An antibody Fv against the TRAM domain of RimO

We start with an antibody Fv whose heavy-chain CDR3 lies across the strands of its target, the TRAM domain of the ribosomal protein uS12 methylthiotransferase RimO from Bacteroides fragilis. Every structure here is a computer prediction, and every outcome is calculated from the modelled interface rather than measured.

The target: ASKVGQKMKVIIDRIEGEYYIGRTEFDSPEVDPEVLIRCEGDNLMIGNFYQVQVIDSDEFDLFGEII

The starting design: VH: QVQLPESGPRLVKPSETLSLTCSVSGEGFNIDRMNFTWIRQHPGKGLEWIGNIYSDGSTEYSPSLKTRLTISIDTSKNQFYLRLNSATAADTAVYYCARLKRLPLPGGTESESIDVWGQGTTVTVSS VL: DIVMTQSPLSLPVTPGEPASISCRSSQSVQNSYGKNYLDWYLQKPGQSPQLLIYLNSLQYSGVPDRFSGSGSGTYFTLKISRVEAEDVGVYYCMQSIEKPLTFGQGTKVEIK

H: and L: mark the binder's heavy and light chains, unprefixed residues belong to the target, and numbering runs sequentially along each chain.

At the centre, H:Pro104 rests against Tyr19, Arg38, Ile55 and Phe63, while H:Glu110 forms a salt bridge with Arg38. On one flank, CDR-H1 meets the loop around Gly41. On the other, L:Lys35 pairs with Asp56, and L:Tyr54 hydrogen-bonds to Gln53 and Glu65. Each trial makes swaps in the best design so far, the incumbent, and is compared with it.

1. H:G28T/H:N30S/H:E110D ranks worse than the start. Beforehand, H:Gly28 grazes Gly41 and Asn43, H:Asn30 bonds backbone to backbone with Gly41, and H:Glu110 pairs with Arg38. The shorter aspartate may struggle to reach that arginine, but the variant cannot be placed reliably, and we cannot separate the swaps.

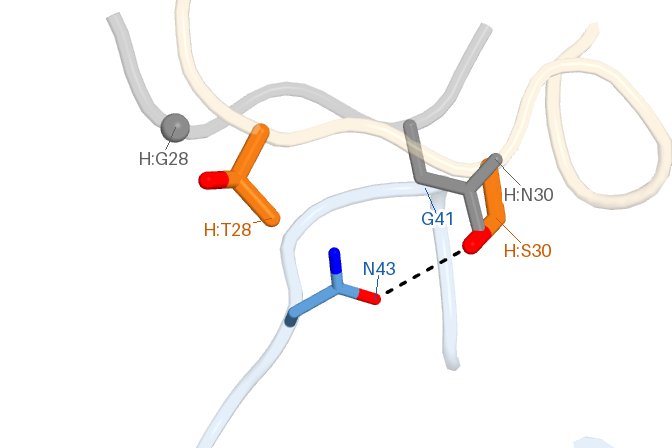
H:N30S and H:G28T near Gly41 and Asn43, with old side chains gray, new ones orange and target residues blue. In every panel, a dashed line is a polar contact in that particular model; a bond that most other predictions lack is treated as absent in the text.

2. With H:L100W/H:P106I/L:L58R, computed binding goes down. In the incumbent, H:Leu100 brushes Glu40, H:Pro106 lies against Asp56, Asp58 and Phe63, and L:Leu58 covers Ile55. A charged arginine may suit that nonpolar isoleucine poorly, though the new arrangement is uncertain and any of the swaps could be responsible.

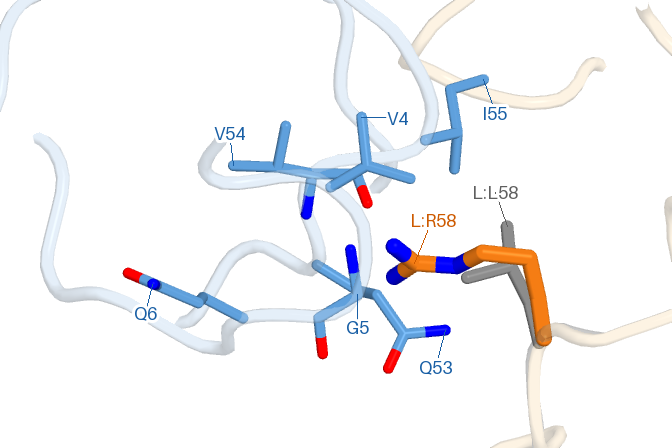
L:L58R, overlaid on the earlier design's pose, near Val4, Gln53, Val54 and Ile55.

3. H:N35K/H:P104L ranks better, and both swaps enter the incumbent. H:Leu104 keeps Tyr19 and Phe63 and trades Arg38 and Ile55 for Leu36, plausibly fitting this hydrophobic patch better than proline. H:Asn35 only skims Glu40, and its lysine replacement finds no lasting partner. Elsewhere, H:Met34 settles against Gly41, H:Arg102 against Glu40 and H:Leu105 against Ile55, while H:Arg33 loses its salt bridge to Glu18. The credit belongs to the swaps together.

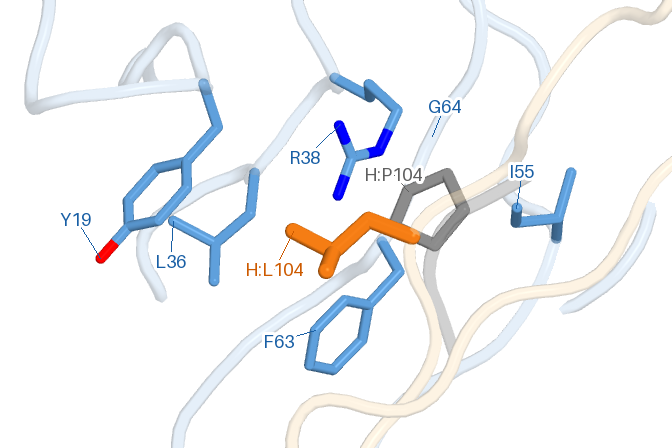
H:P104L among Tyr19, Leu36, Arg38, Ile55 and Phe63.

4. H:F29L/H:R102Y is predicted to diminish binding sharply. H:Phe29 has only glancing contact with Gly41 and Asn43. H:Arg102, despite lying against the like-charged Arg38, holds Glu40 through a salt bridge and a backbone hydrogen bond. Tyrosine gives up that charge, a possible cause, although we get no dependable model of the new contacts.

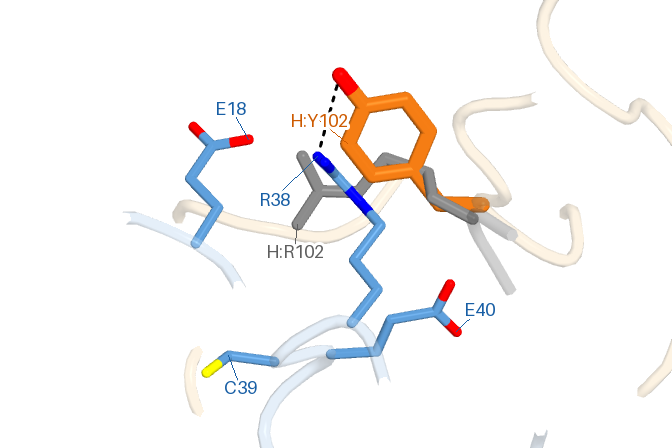
H:R102Y beside Glu18, Arg38, Cys39 and Glu40.

5. H:Y54R ranks worse. This CDR-H2 tyrosine has no consistent contact with the target, yet with arginine there, the Fv's placement becomes uncertain. The contacts do not explain this result.

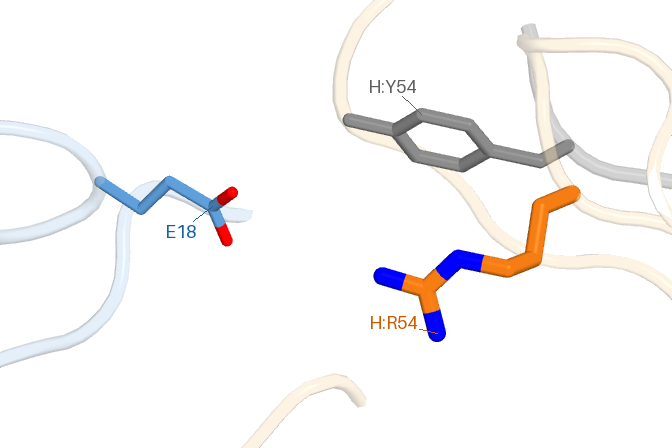
H:Y54R with the target's Glu18.

6. H:D32K sends computed binding down. Neither the aspartate nor the lysine steadily engages the target, and the only new contact is elsewhere, between L:Ser61 and Ile67. The loss goes unexplained, but notice that adding positive charge against an acidic target does not automatically help.

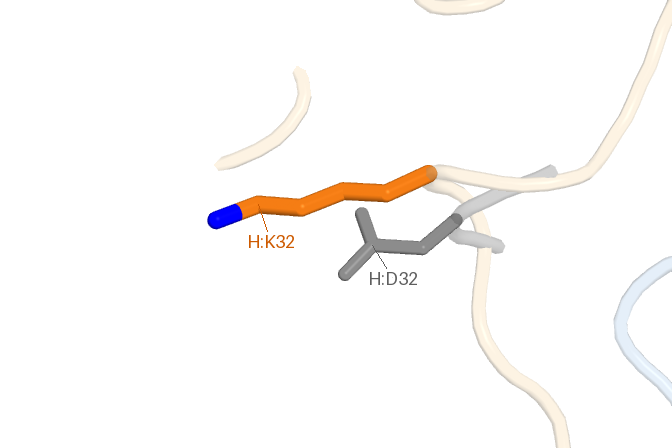
H:D32K, with no target residue close enough to draw.

7. H:M34I/H:Y54F/H:L105A ranks far worse. In the incumbent, H:Met34 touches Gly41, H:Tyr54 has no regular partner, and H:Leu105 leans on Ile55 and Asp56. Alanine would leave much of that last surface uncovered, but with several swaps and no trustworthy placement, this is only a candidate explanation.

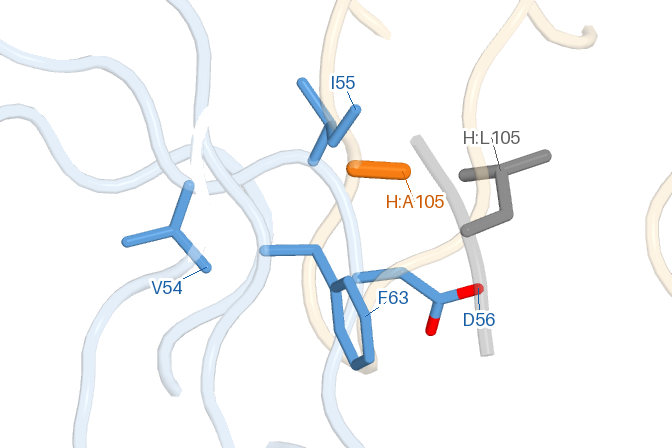
H:L105A, overlaid on the earlier design's pose, near Ile55, Asp56 and Phe63.

8. Computed binding drops with H:L100I/H:L105I. The original leucines sit lightly by Glu40 and against Ile55 and Asp56, respectively; where the isoleucines sit is unresolved. Isoleucine matches leucine in size but branches closer to the backbone, which suggests that shape matters at one or both positions.

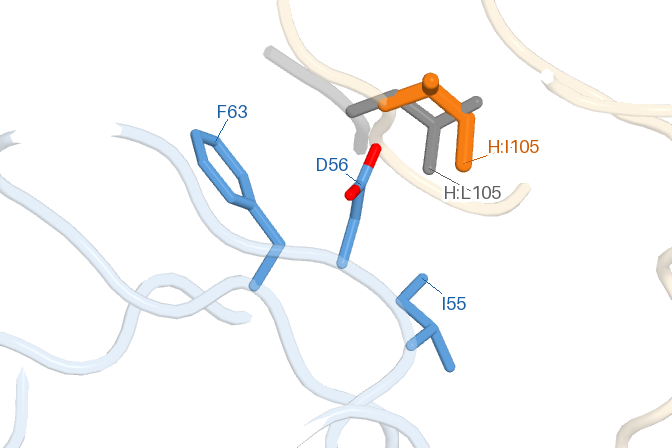
H:L105I beside Ile55, Asp56 and Phe63.

9. For H:E110W, computed binding goes down steeply. The glutamate forms a salt bridge with Arg38, which a bulky, neutral tryptophan cannot do, and no convincing complex emerges. Together with the first trial, this hints that both the charge and the reach of glutamate are useful.

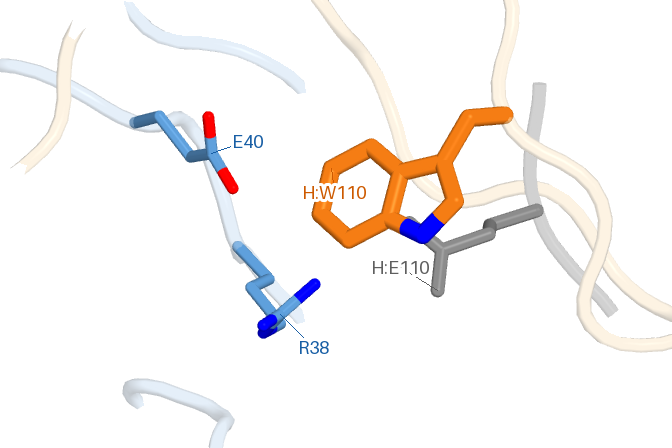
H:E110W near Arg38 and Glu40.

10. H:L105D is predicted to diminish binding greatly. The leucine lies against Ile55 and Asp56. We have no reliable view of the aspartate, but it would remove nonpolar cover from the isoleucine and bring a negative charge up to Asp56, both plausible penalties.

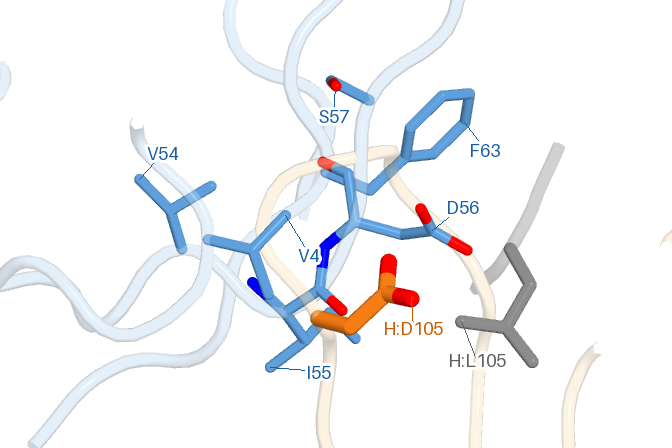
H:L105D, overlaid on the earlier design's pose, near Ile55, Asp56, Ser57 and Phe63.

11. H:G28E/H:N30S leaves computed binding about level, so the incumbent stays. The backbone hydrogen bond from H:Gly28 to Asn43 gives way to light contact with Gly41 and Asn43. H:Ser30 loses asparagine's packing against Gly41 but keeps the hydrogen bond, presumably because that bond uses only main-chain atoms.

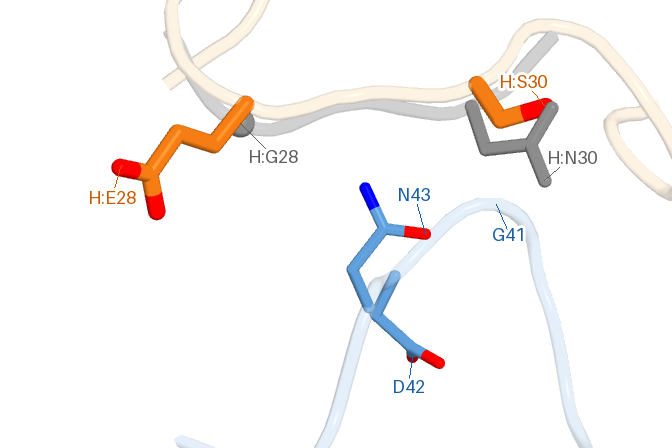
H:N30S and H:G28E alongside Gly41, Asp42 and Asn43.

12. H:F29M/H:R33Q/H:Y54N ranks worse. Where H:Arg33 touches Cys39, glutamine also reaches Glu40 and Gly41 and hydrogen-bonds to the Gly41 backbone. H:Met29 remains marginal, H:Asn54 remains unengaged, and H:Met34 loses its contact with Gly41. The contacts offer no clear cause, and a new hydrogen bond evidently does not guarantee a better design.

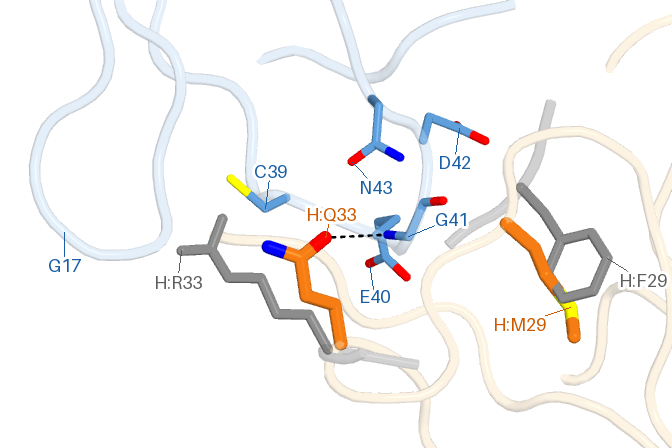
H:R33Q and H:F29M near Cys39, Glu40, Gly41 and Asn43.

13. With H:K101H/H:R102Y/L:Y54L, computed binding falls a long way. In the incumbent, H:Lys101 pairs with Glu65, H:Arg102 pairs with Glu40, and L:Tyr54 hydrogen-bonds to Gln53 and Glu65 while covering Ile55. The replacements probably give up much of this polar network, though the variant's position is too uncertain to show it.

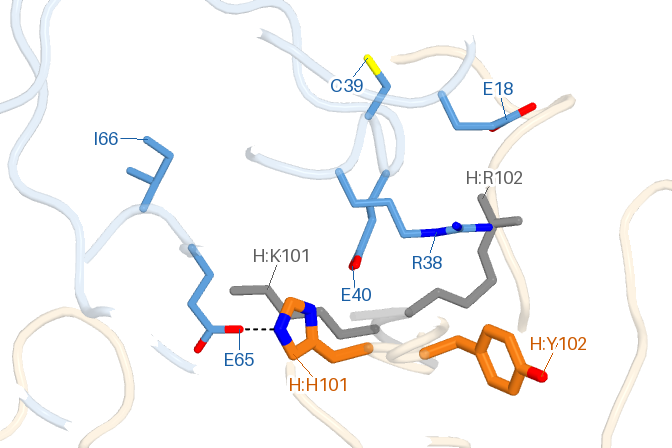
H:R102Y and H:K101H near Arg38, Glu40 and Glu65.

14. H:K101Y ranks far worse. Here the lysine alone is replaced, and the prediction cannot settle on how the partners meet. Tyrosine cannot reproduce the salt bridge with Glu65, so a flexible, positive side chain appears to suit this acidic spot.

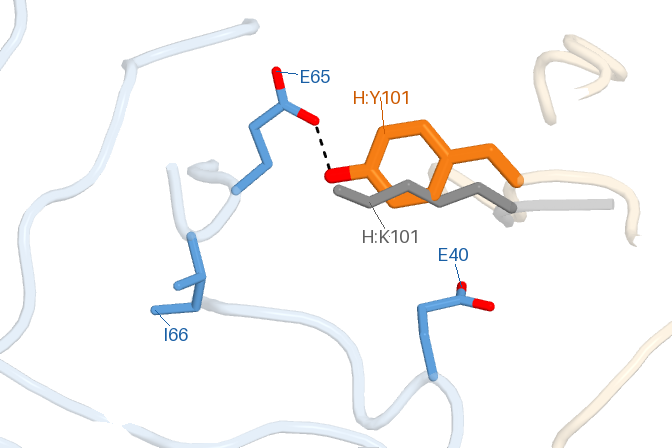
H:K101Y beside Glu40, Glu65 and Ile66.

15. H:G28S/H:N30S/H:L103H is predicted to boost binding, and all three swaps carry forward. H:Leu103 simply rests against Ile55 and Glu65, whereas histidine offers Glu65 a hydrogen bond. H:Ser28 loses the backbone bond to Asn43, and H:Ser30 keeps the one to Gly41. Meanwhile, H:Lys101 gains a salt bridge with Glu40, H:Leu105 slips off Ile55, and L:Tyr54 sits less snugly against Glu65. A polar partner for Glu65 is an appealing explanation, but no variant isolates it.

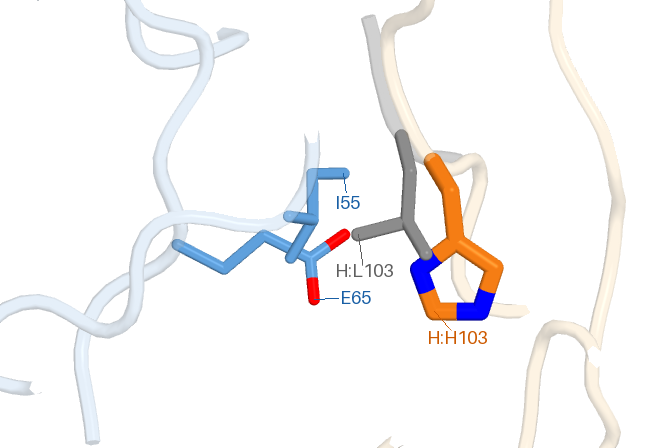
H:L103H next to Ile55 and Glu65.

16. H:L104F ranks worse than this new incumbent. Phenylalanine meets the same residues as leucine, namely Tyr19, Leu36, Arg38 and Phe63, and H:Leu105 regains Ile55. Those contacts do not account for the drop; perhaps the larger, rigid ring fits the patch less comfortably.

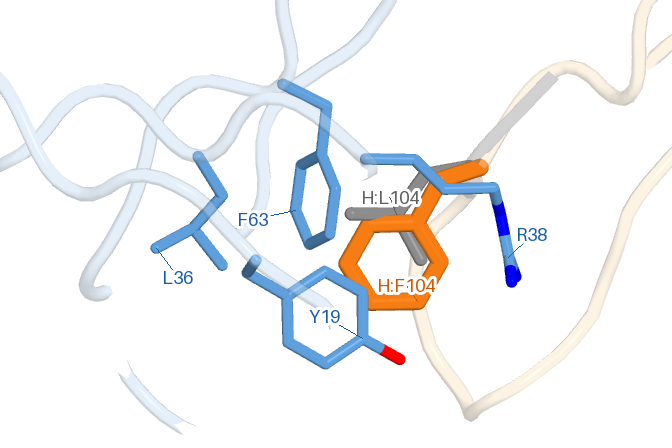
H:L104F among Tyr19, Leu36, Arg38 and Phe63.

17. L:K35G/L:Y54L takes computed binding sharply down. L:Lys35 supplies a salt bridge to Asp56 and a hydrogen bond to the Ile55 backbone, while L:Tyr54 bonds to Gln53 and Glu65 and covers Ile55. Neither replacement keeps hold of the target, although H:His103 now touches Ile55. This light-chain anchor appears important, but we cannot divide the loss between its residues.

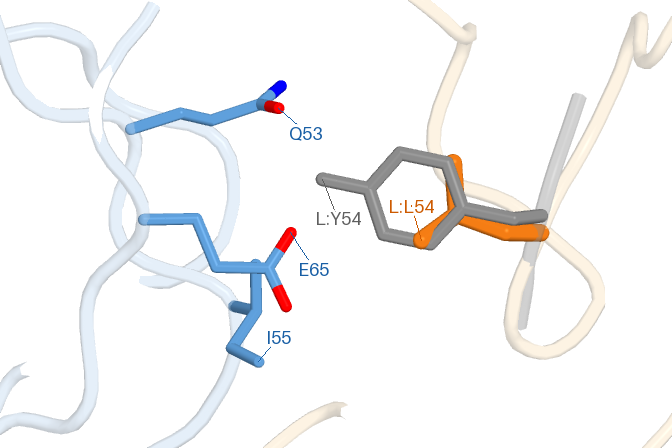
L:Y54L near Gln53, Ile55 and Glu65.

18. H:P106R ranks better and becomes the incumbent. Arginine keeps proline's contacts with Asp56, Asp58 and Phe63. It adds a salt bridge and a backbone hydrogen bond with Asp56, plus a hydrogen bond to the Ser57 backbone. This swap stands alone, and the likely reason for the gain is a long, positive side chain complementing an acidic edge.

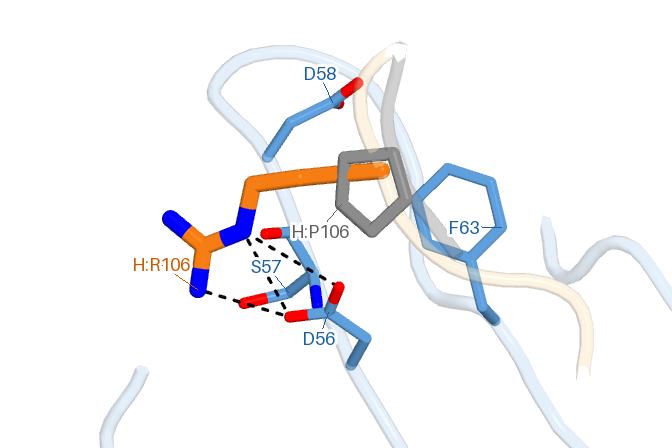
H:P106R beside Asp56, Ser57, Asp58 and Phe63.

That last incumbent is the best design overall. It carries H:G28S/H:N30S/H:N35K/H:L103H/H:P104L/H:P106R, ranks far better than the start, and has a confidently predicted interface.

The final design: VH: QVQLPESGPRLVKPSETLSLTCSVSGESFSIDRMKFTWIRQHPGKGLEWIGNIYSDGSTEYSPSLKTRLTISIDTSKNQFYLRLNSATAADTAVYYCARLKRHLLRGGTESESIDVWGQGTTVTVSS VL: DIVMTQSPLSLPVTPGEPASISCRSSQSVQNSYGKNYLDWYLQKPGQSPQLLIYLNSLQYSGVPDRFSGSGSGTYFTLKISRVEAEDVGVYYCMQSIEKPLTFGQGTKVEIK

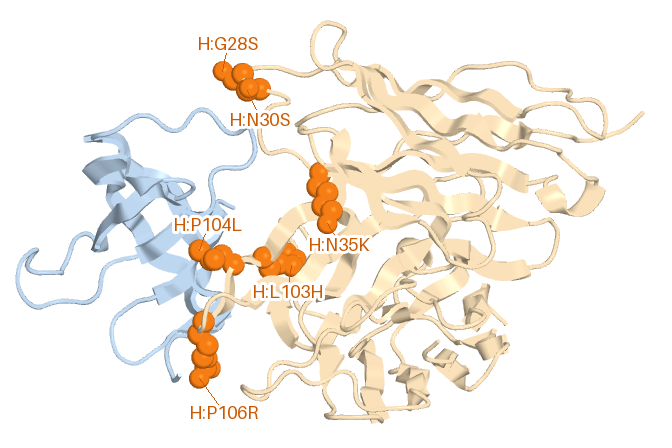
The whole final complex, with the target pale blue, the binder pale orange and side chains that differ from the start as orange spheres.

So what does this target want from a binder? The predictions favor a CDR-H3 with a hydrophobic centre and well-placed charges around it. In the centre, they favor H:Leu104 against Tyr19, Leu36 and Phe63, and H:Leu105 over Ile55. Around these, they favor positive side chains at H:Lys101, by Glu40 and Glu65, and H:Arg106, by Asp56, with the negative H:Glu110 facing Arg38.

On evidence from combined swaps, they also favor keeping H:Arg102 by Glu40, a hydrogen-bonding H:His103 by Glu65, and the light-chain pair of L:Lys35 at Asp56 and L:Tyr54 at Gln53 and Glu65. The CDR-H1 bond to Gly41 uses the backbone and survives with either H:Asn30 or H:Ser30.

The predictions disfavor aromatic rings in place of the salt-bridging residues, phenylalanine in place of H:Leu104, an acid in place of H:Leu105, and stripping the light-chain anchor. Positive charge added on its own at H:Asp32 or H:Tyr54 also fares poorly; it is best supported where an acidic partner lies within reach.